The target was a transcriptional regulator of the XRE family. Its binding site lay mainly along a helix in which charged side chains surround a methionine, and extended onto a second helical segment.

Target sequence: MIPEIDRDRLAMDTRDWLKSTGLSTRNASSAHEGLNPAMISRACSCQVLSAASHLALCTAMGVDPSDYLVFHDRGQRNQAVTASAQRETPRAVP

Starting antibody Fv: VH: EVKLVESGGGLVKLGGSLKLSCAASGFTFSKNAMSWVRQTPEKRLELVAAIDGRNGNTYYPDTVKGLFTISRDNAKNTLYLQMSRLKSEDTALYYCTRLSSQNFRSRIFMYWGQGTSVTVSS VL: DIVLTQSTSSLSASLGDRVTITCRASQDIKDYLSWYQQRPDGTVKLLIYYADSLLSGVPSRFSGSGSGTDYSLTITNLEQEDIATYFCQQYYPGSSTTFGGGTKLEIK

The predicted pose of the binder on its target:
Amino acid sequence: MIPEIDRDRLAMDTRDWLKSTGLSTRNASSAHEGLNPAMISRACSCQVLSAASHLALCTAMGVDPSDYLVFHDRGQRNQAVTASAQRETPRAVP
Amino acid sequence: EVKLVESGGGLVKLGGSLKLSCAASGFTFSKNAMSWVRQTPEKRLELVAAIDGRNGNTYYPDTVKGLFTISRDNAKNTLYLQMSRLKSEDTALYYCTRLSSQNFRSRIFMYWGQGTSVTVSS
Amino acid sequence: DIVLTQSTSSLSASLGDRVTITCRASQDIKDYLSWYQQRPDGTVKLLIYYADSLLSGVPSRFSGSGSGTDYSLTITNLEQEDIATYFCQQYYPGSSTTFGGGTKLEIK
């Protein structure tokens, strides 16, 4: 399992944060050290942020930066094994 | 990837009880708000319960308040829905969902399981 | 509660067509609207949030529009995999979340 940032969720929270402030991207970023409009734009576009940018954005939004942790299965979707074609069937409660 | 797998559905008599489970993986379960959304036979979707990730605060619509209990076991990455005094209108497909934030007030249902079917019969 | 009305419950279209699905809210919801796709097998996916923001991985032939009380989901260049039922959902702050009644899309 490979750890990654849930960039869709970060984008949603960043857009919600901007909406809640009522401020332009410029004005919202100028109120916080280490934050600039390009970082906000990259977050909203699901782009990769540096660790410093991620921390600065999350600090500005008041969000724990680790809230965006997600895990991907590195080998399962691309293996030669056909395990992905098999699914557990739901079981009825008798 | 985020994966949600529901189980525990089935046929149950009027007035009966049933406990649904949702096994979660691919994300930090304890930091994420979770919910149950059901789809009635008329294909209507409705939120039936939600629970916060951090403080475990819960939400229920009036239709199921006092009858359904949402809970979570963060050590097992499992979400539960305990249903009691089941009525015919509780017949539905029950989906486990992960919300877009740790607080159920964000209310975007970002990831959905496959659903587990509950049928309440006389 | 804020009522969402999808006035068309079923829609038929041909492959390659452009279709528009509408959702009307009983009050101004200020773009706090999401669109979901439910495939015939019951699989549900989020497509669009904040009225017009496309989730990553969703094909660009899907788009959302509207404001105030009137919102739309548009699918261009319709493909076989787009056979599904589409639901709008509002999450306006301070109100209980609600869903529209759904619009079933079929290919003919």
């Amino acid at each position: 399992m490979i750890p990654e940032i849930d960039r869709d969720r970060l984008a949603m929270d960043t857009r919600d944060w901007l909406k809640s402030t009522g401020l332009s991207t410029r004005n919202a970023s100028s109120a916080h050290e280490g934050l600039n409009p390009a970082m906000i734009s990259r977050a909203c576009s699901c782009q990769v942020l540096s660790a410093a940018s991620h921390l600065a954005l999350c600090t500005a939004m008041g969000v724990d930066p680790s809230d965006y942790l997600v895990f991907h299965d590195r080998g399962q979707r691309n293996q030669a094994v056909t395990a992905s074609a098999q699914r557990e069937t739901p079981r009825a409660v008798p | 990837e985020v994966k949600l797998v529901e189980s525990g559905g089935g046929l149950v008599k009027l007035g009966g009880s049933l406990k649904l489970s949702c096994a979660a993986s691919g994300f930090t379960f304890s930091k994420n708000a979770m919910s149950w959304v059901r789809q009635t036979p008329e294909k209507r979707l409705e939120l039936v319960a939600a629970i916060d990730g951090r403080n475990g605060n819960t939400y229920y619509p009036d239709t199921v308040k006092g009858l359904f209990t949402i809970s979570r076991d963060n050590a097992k990455n499992t979400l539960y829905l305990q249903m009691s005094r089941l009525k015919s209108e509780d017949t539905a497909l029950y989906y486990c969902t992960r919300l877009s934030s740790q607080n159920f007030r964000s209310r975007i249902f970002m990831y959905w399981g496959q659903g587990t079917s509950v049928t309440v019969s006389s | 509660d804020i009522v969402l009305t999808q006035s068309t419950s079923s829609l038929s279209a041909s492959l390659g067509d452009r279709v528009t699905i509408t959702c009307r809210a009983s009050q101004d919801i200020k773009d706090y609207l999401s669109w979901y796709q439910q495939r015939p097998d019951g699989t549900v996916k989020l497509l669009i949030y904040y009225a017009d923001s496309l989730l990553s991985g969703v094909p660009s032939r899907f788009s959302g529009s509207g404001s105030g009380t009137d919102y739309s989901l548009t699918i261009t260049n319709l493909e076989q995999e787009d056979i599904a039922t589409y639901f709008c959902q509002q999450y306006y702050p301070g109100s209980s979340t609600t869903f529209g009644g759904g619009t079933k899309l079929e290919i003919k």

Numbering is sequential along each chain; antibody residues are marked VH or VL, and unmarked residues belong to the target. All structures and outcomes described here were predicted from a structural model and, though plausible, remain unverified by measurement. Each design was made from the best so far, called the parent.

Taken as a pair, VL K30N+Y91F appeared to favor predicted binding. VL Lys30 had only grazed Lys19, whereas the asparagine formed a backbone-mediated hydrogen bond with it, and removing a like charge may also have helped. VL position 91 made no steady contact before or after. Both replacements were carried forward.

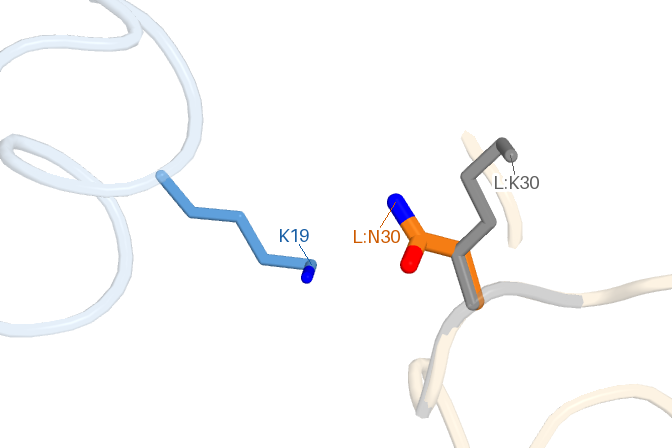
VL K30N near target Lys19, with the old binder laid onto the new pose; old side chains are gray, new ones orange and target residues blue. Dashes in these pictures mark polar contacts in a single prediction; the description keeps to bonds found in a majority of the models.

With VH N32S+S100H+M110L and VL Y92F, predicted binding stayed about level. VH His100 added packing against Met12, but VH Ser32 lost the hydrogen bond to Arg9, VH Leu110 lost contact with Asp8, and VH Arg98 exchanged its Asp6 salt bridge for packing on Arg9. VL position 92 remained unengaged. Gains and losses may have cancelled, and the parent was kept.

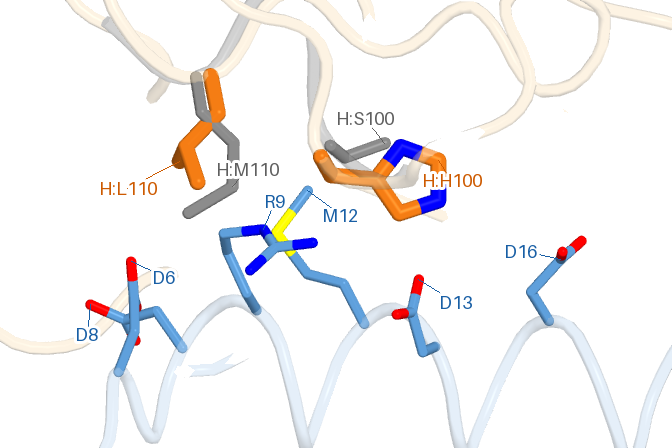
VH S100H+M110L beside target Asp8, Arg9 and Met12.

For VH G26L and VL S56W, the computed verdict on binding was unfavorable. VL Ser56 had hydrogen-bonded to Asp8 through both backbone and side chain, and tryptophan kept only the backbone bond. Its new contacts with Cys46 and Ala80, and that of VH Leu26 with Met1, apparently did not compensate.

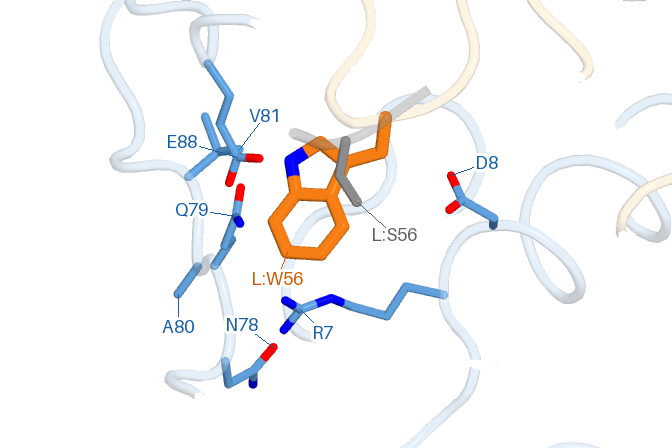
VL S56W near target Asp8 and Ala80.

In the design carrying VH I108V and VL N30S+Y32R, predicted affinity fell relative to the parent. VH Val108 packed better against Met12, but VL Ser30 gave up the hydrogen bond to Lys19, and VL Arg32 merely brushed that lysine where the tyrosine ring had rested against it. A looser hold on Lys19 was a plausible cause in this pose.

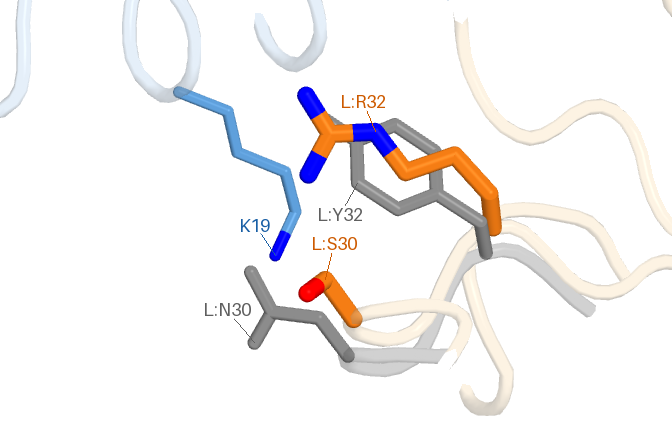
VL N30S+Y32R beside target Lys19.

Modelled binding for VH N32Y+I108L+M110I and VL N30K showed a large loss against the parent. No reliable pose emerged, so only the former contacts could be read. VH Asn32 had hydrogen-bonded to Arg9, and VH Met110 had lain across Asp8, Arg9 and Met12. A bulky ring and a branched side chain may have fitted these places poorly.

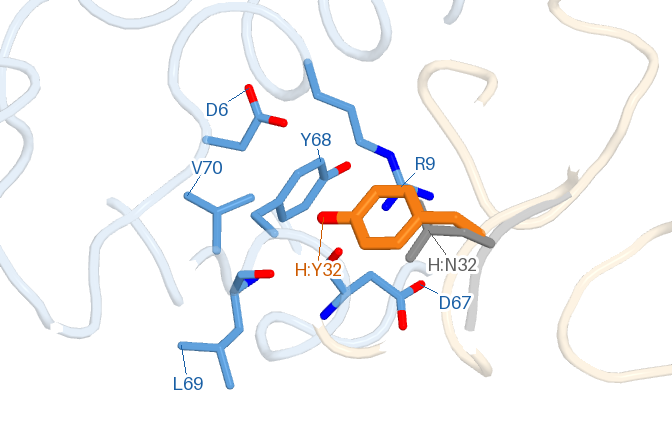
VH N32Y laid onto the parent's pose, near target Asp6, Arg9 and Asp67.

Taken together, VH N32F+S100F and VL Y49S appeared strongly to disfavor predicted binding. The antibody could not be placed with confidence. Phenylalanine could not reproduce the side-chain hydrogen bonding of VH Asn32, and two new rings near Arg9 may have crowded it. Serine also removed the VL Tyr49 ring that had covered Met12.

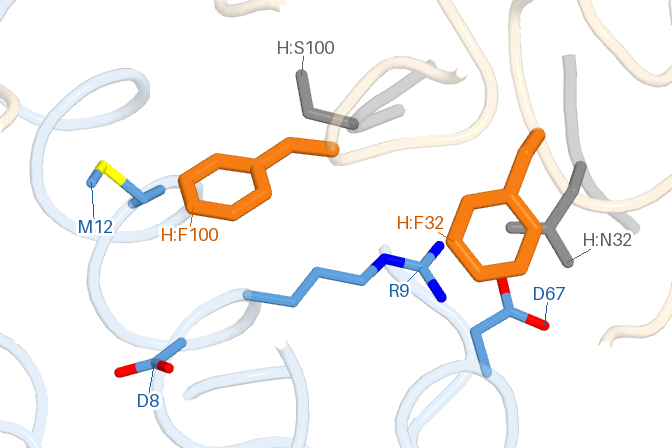
VH N32F+S100F near target Arg9, Met12 and Asp67.

With VH T28S and VL N30V+L55H+S56H, predicted binding went down sharply, and the pose became uncertain. In the parent, VL Leu55 packed against Asp8 while VL Ser56 hydrogen-bonded to it, a close arrangement that two imidazole rings may have disrupted. VL Asn30, the partner of Lys19, changed too, as did the peripheral VH Thr28.

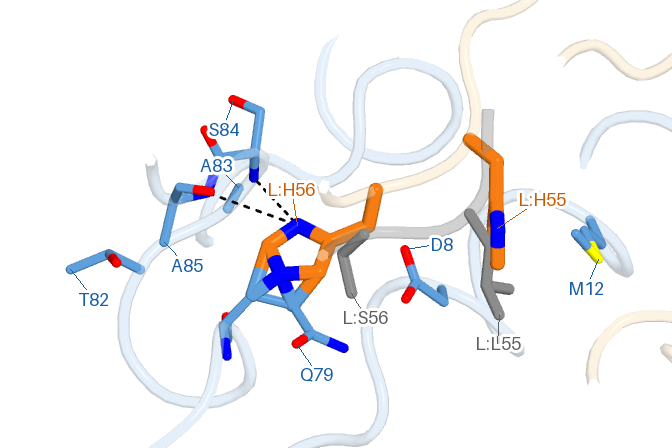
VL L55H+S56H near target Asp8 and Met12.

For VH I108L+M110L and VL N30K+F91H, the predicted effect on binding was unfavorable. VH Leu108 gained packing on Met12, while VH Leu110 no longer reached Asp8. VL Lys30 kept the backbone bond to Lys19 but restored a like charge beside it, and VL His91 made no steady contact. These small changes did not clearly explain the loss.

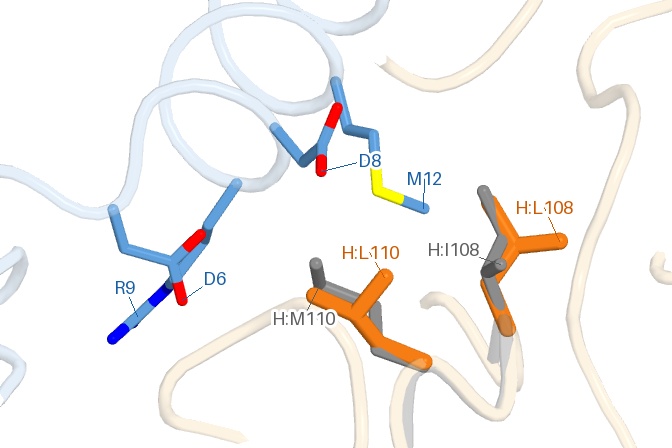
VH I108L+M110L beside target Asp8, Arg9 and Met12.

In the VL L54I+L55G design, expected affinity fell far below the parent's, and no dependable pose was found. VL Leu54 had made no steady contact, so suspicion fell on the glycine, which removed the side chain resting on Asp8 and may have loosened CDR-L2. The two replacements were not tested separately.

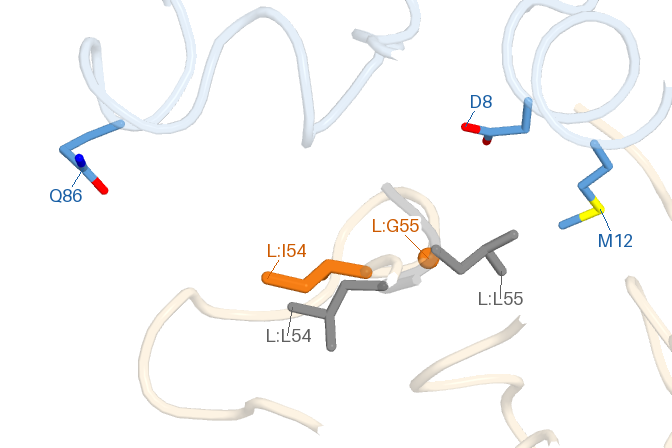
VL L54I+L55G near target Asp8 and Met12.

Binding computed for VH T28A and VL Y32H+Y49Q showed a large loss, with the pose unresolved. VH Thr28 had scarcely touched Leu69, but VL Tyr32 and VL Tyr49 had packed on Lys19 and Met12, respectively. As with the earlier serine, a polar glutamine at VL position 49 probably offered methionine a poorer surface than an aromatic ring.

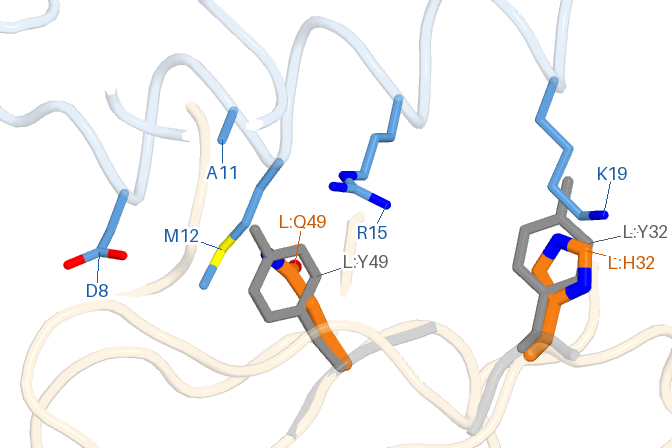
VL Y32H+Y49Q laid onto the parent's pose, near target Met12, Arg15 and Lys19.

Taken as a set, VH G53A+S100L+Q102L and VL Y32R appeared strongly to favor predicted binding. VH Leu100 kept the serine's backbone bond to Arg9 and added packing on Asp8, Arg9 and Met12. VH Leu102 traded a hydrogen bond to Asp67 for packing on Arg9, Asp67 and Tyr68 and a backbone bond to Asp13. Leucine plausibly suited the methionine, the ring and the aliphatic parts of the charged residues.

The pose shifted, bringing hydrogen bonds from VH Leu99 to Arg9 and VH Ser101 to Asp13, while backbone bonds to Phe71 and a salt bridge to Asp64 were lost. VH Ala53 made no steady contact and VL Arg32 only glancing ones. No replacement could be credited alone, and all four entered the new parent.

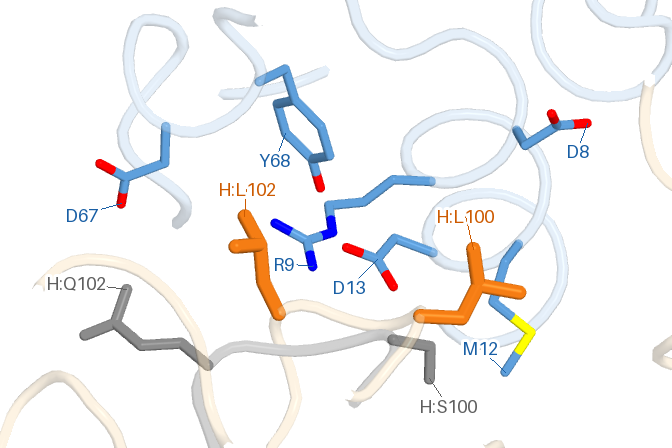
VH S100L+Q102L among target Arg9, Met12, Asp13, Asp67 and Tyr68.

With VH N32G+A53L+L100E and VL R32I, predicted binding dropped steeply and no trustworthy pose remained. Glutamate put a negative charge where VH Leu100 had packed beside Asp8 and Met12, probably a poor match. Glycine also removed the VH Asn32 side chain from beside Arg9.

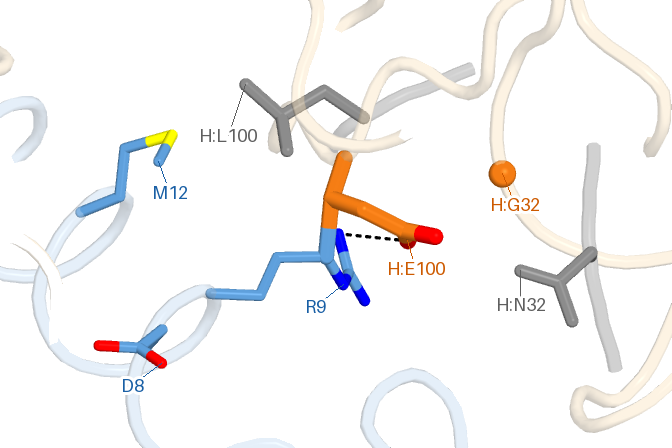
VH N32G+L100E near target Asp8, Arg9 and Met12.

For VH L99E+L100D, the modelled binding verdict was strongly unfavorable, again without a settled pose. Both leucines had made backbone hydrogen bonds with Arg9. Although acids might seem natural partners for arginine, Asp8 and Asp13 lay nearby, and repulsion and lost packing probably outweighed any attraction.

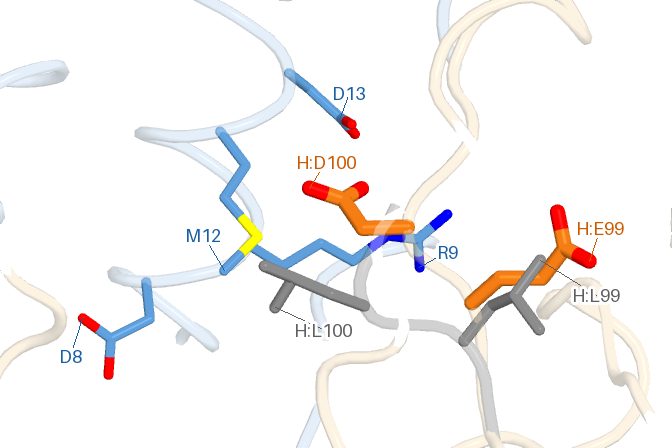
VH L99E+L100D near target Asp8, Arg9, Met12 and Asp13.

In the design with VH R98A and VL Y49R, predicted affinity fell greatly, and the complex was poorly defined. Alanine removed a like charge near Arg9, but also the salt bridge from VH Arg98 to Asp6. Arginine placed a charge where VL Tyr49 had covered Met12, again suggesting that the ring mattered.

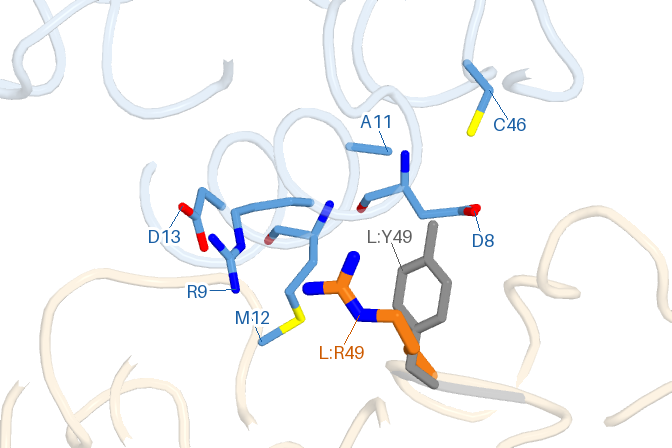
VL Y49R laid onto the parent's pose, near target Asp8, Ala11 and Met12.

Predicted binding for VH L100F+S101L+S106A showed a large loss against the parent, with no secure pose to inspect. VH Ser101 and VH Ser106 had hydrogen-bonded to Asp13 and Asp16, and their replacements lacked hydroxyls to offer those carboxylates. Phenylalanine may also have been too bulky for the space VH Leu100 filled.

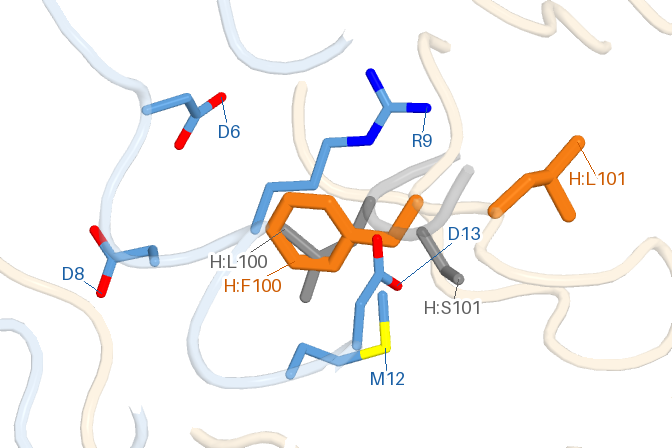
VH L100F+S101L near target Arg9, Met12 and Asp13.

Taken together, VH I108V+M110D and VL N30S appeared to favor predicted binding. VH Val108 preserved packing on Met12, VH Asp110 grazed Arg9 where methionine had grazed Asp8, and VL Ser30 lost the hydrogen bond to Lys19. These contacts hardly explained the gain. It may have come from a shift in pose, in which VL Arg32 packed on Lys19 and VL Tyr49 both packed against and hydrogen-bonded to Asp8. All three replacements were retained.

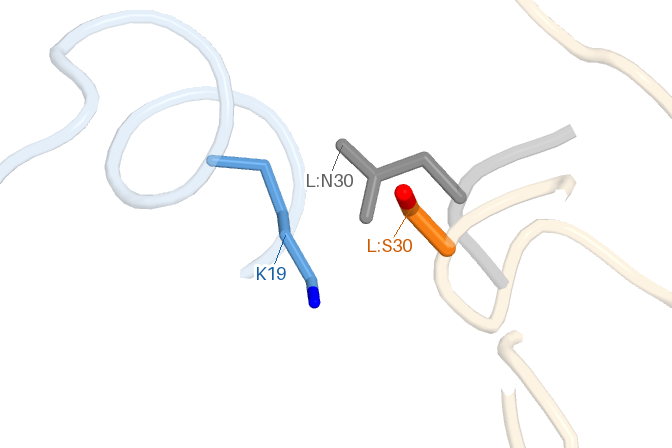
VL N30S beside target Lys19.

This design was the best overall and was predicted to bind far better than the starting antibody, from which it differed by VH G53A+S100L+Q102L+I108V+M110D and VL K30S+Y32R+Y91F.

Final sequence: VH: EVKLVESGGGLVKLGGSLKLSCAASGFTFSKNAMSWVRQTPEKRLELVAAIDARNGNTYYPDTVKGLFTISRDNAKNTLYLQMSRLKSEDTALYYCTRLLSLNFRSRVFDYWGQGTSVTVSS VL: DIVLTQSTSSLSASLGDRVTITCRASQDISDRLSWYQQRPDGTVKLLIYYADSLLSGVPSRFSGSGSGTDYSLTITNLEQEDIATYFCQQFYPGSSTTFGGGTKLEIK

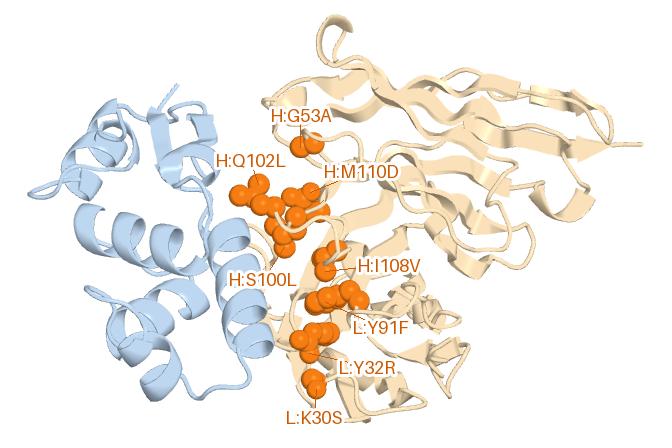
The final complex, with the target pale blue, the binder pale orange and side chains that differ from the start as orange spheres.

Overall, the predictions favored a CDR-H3 combining aliphatic packing with small hydrogen-bond donors: VH Leu100, VH Leu102 and VH Val108 over the surface formed by Arg9, Met12 and Tyr68, with VH Ser101 and VH Ser106 meeting Asp13 and Asp16. From CDR-H1, VH Asn32 supplied a polar partner for Arg9. In the light chain, they favored aromatic VL Tyr49 and VL Tyr50 around Met12, and VL Leu55 and VL Ser56 at Asp8, while VL Asp31 and VL Asp52 paired with Lys19 and Arg15. They disfavored designs with acids at VH positions 99 or 100, phenylalanine at VH position 100, rings at VH position 32, or replacements at VL positions 49, 55 or 56. Because replacements always came in groups, each of these preferences remained an inference.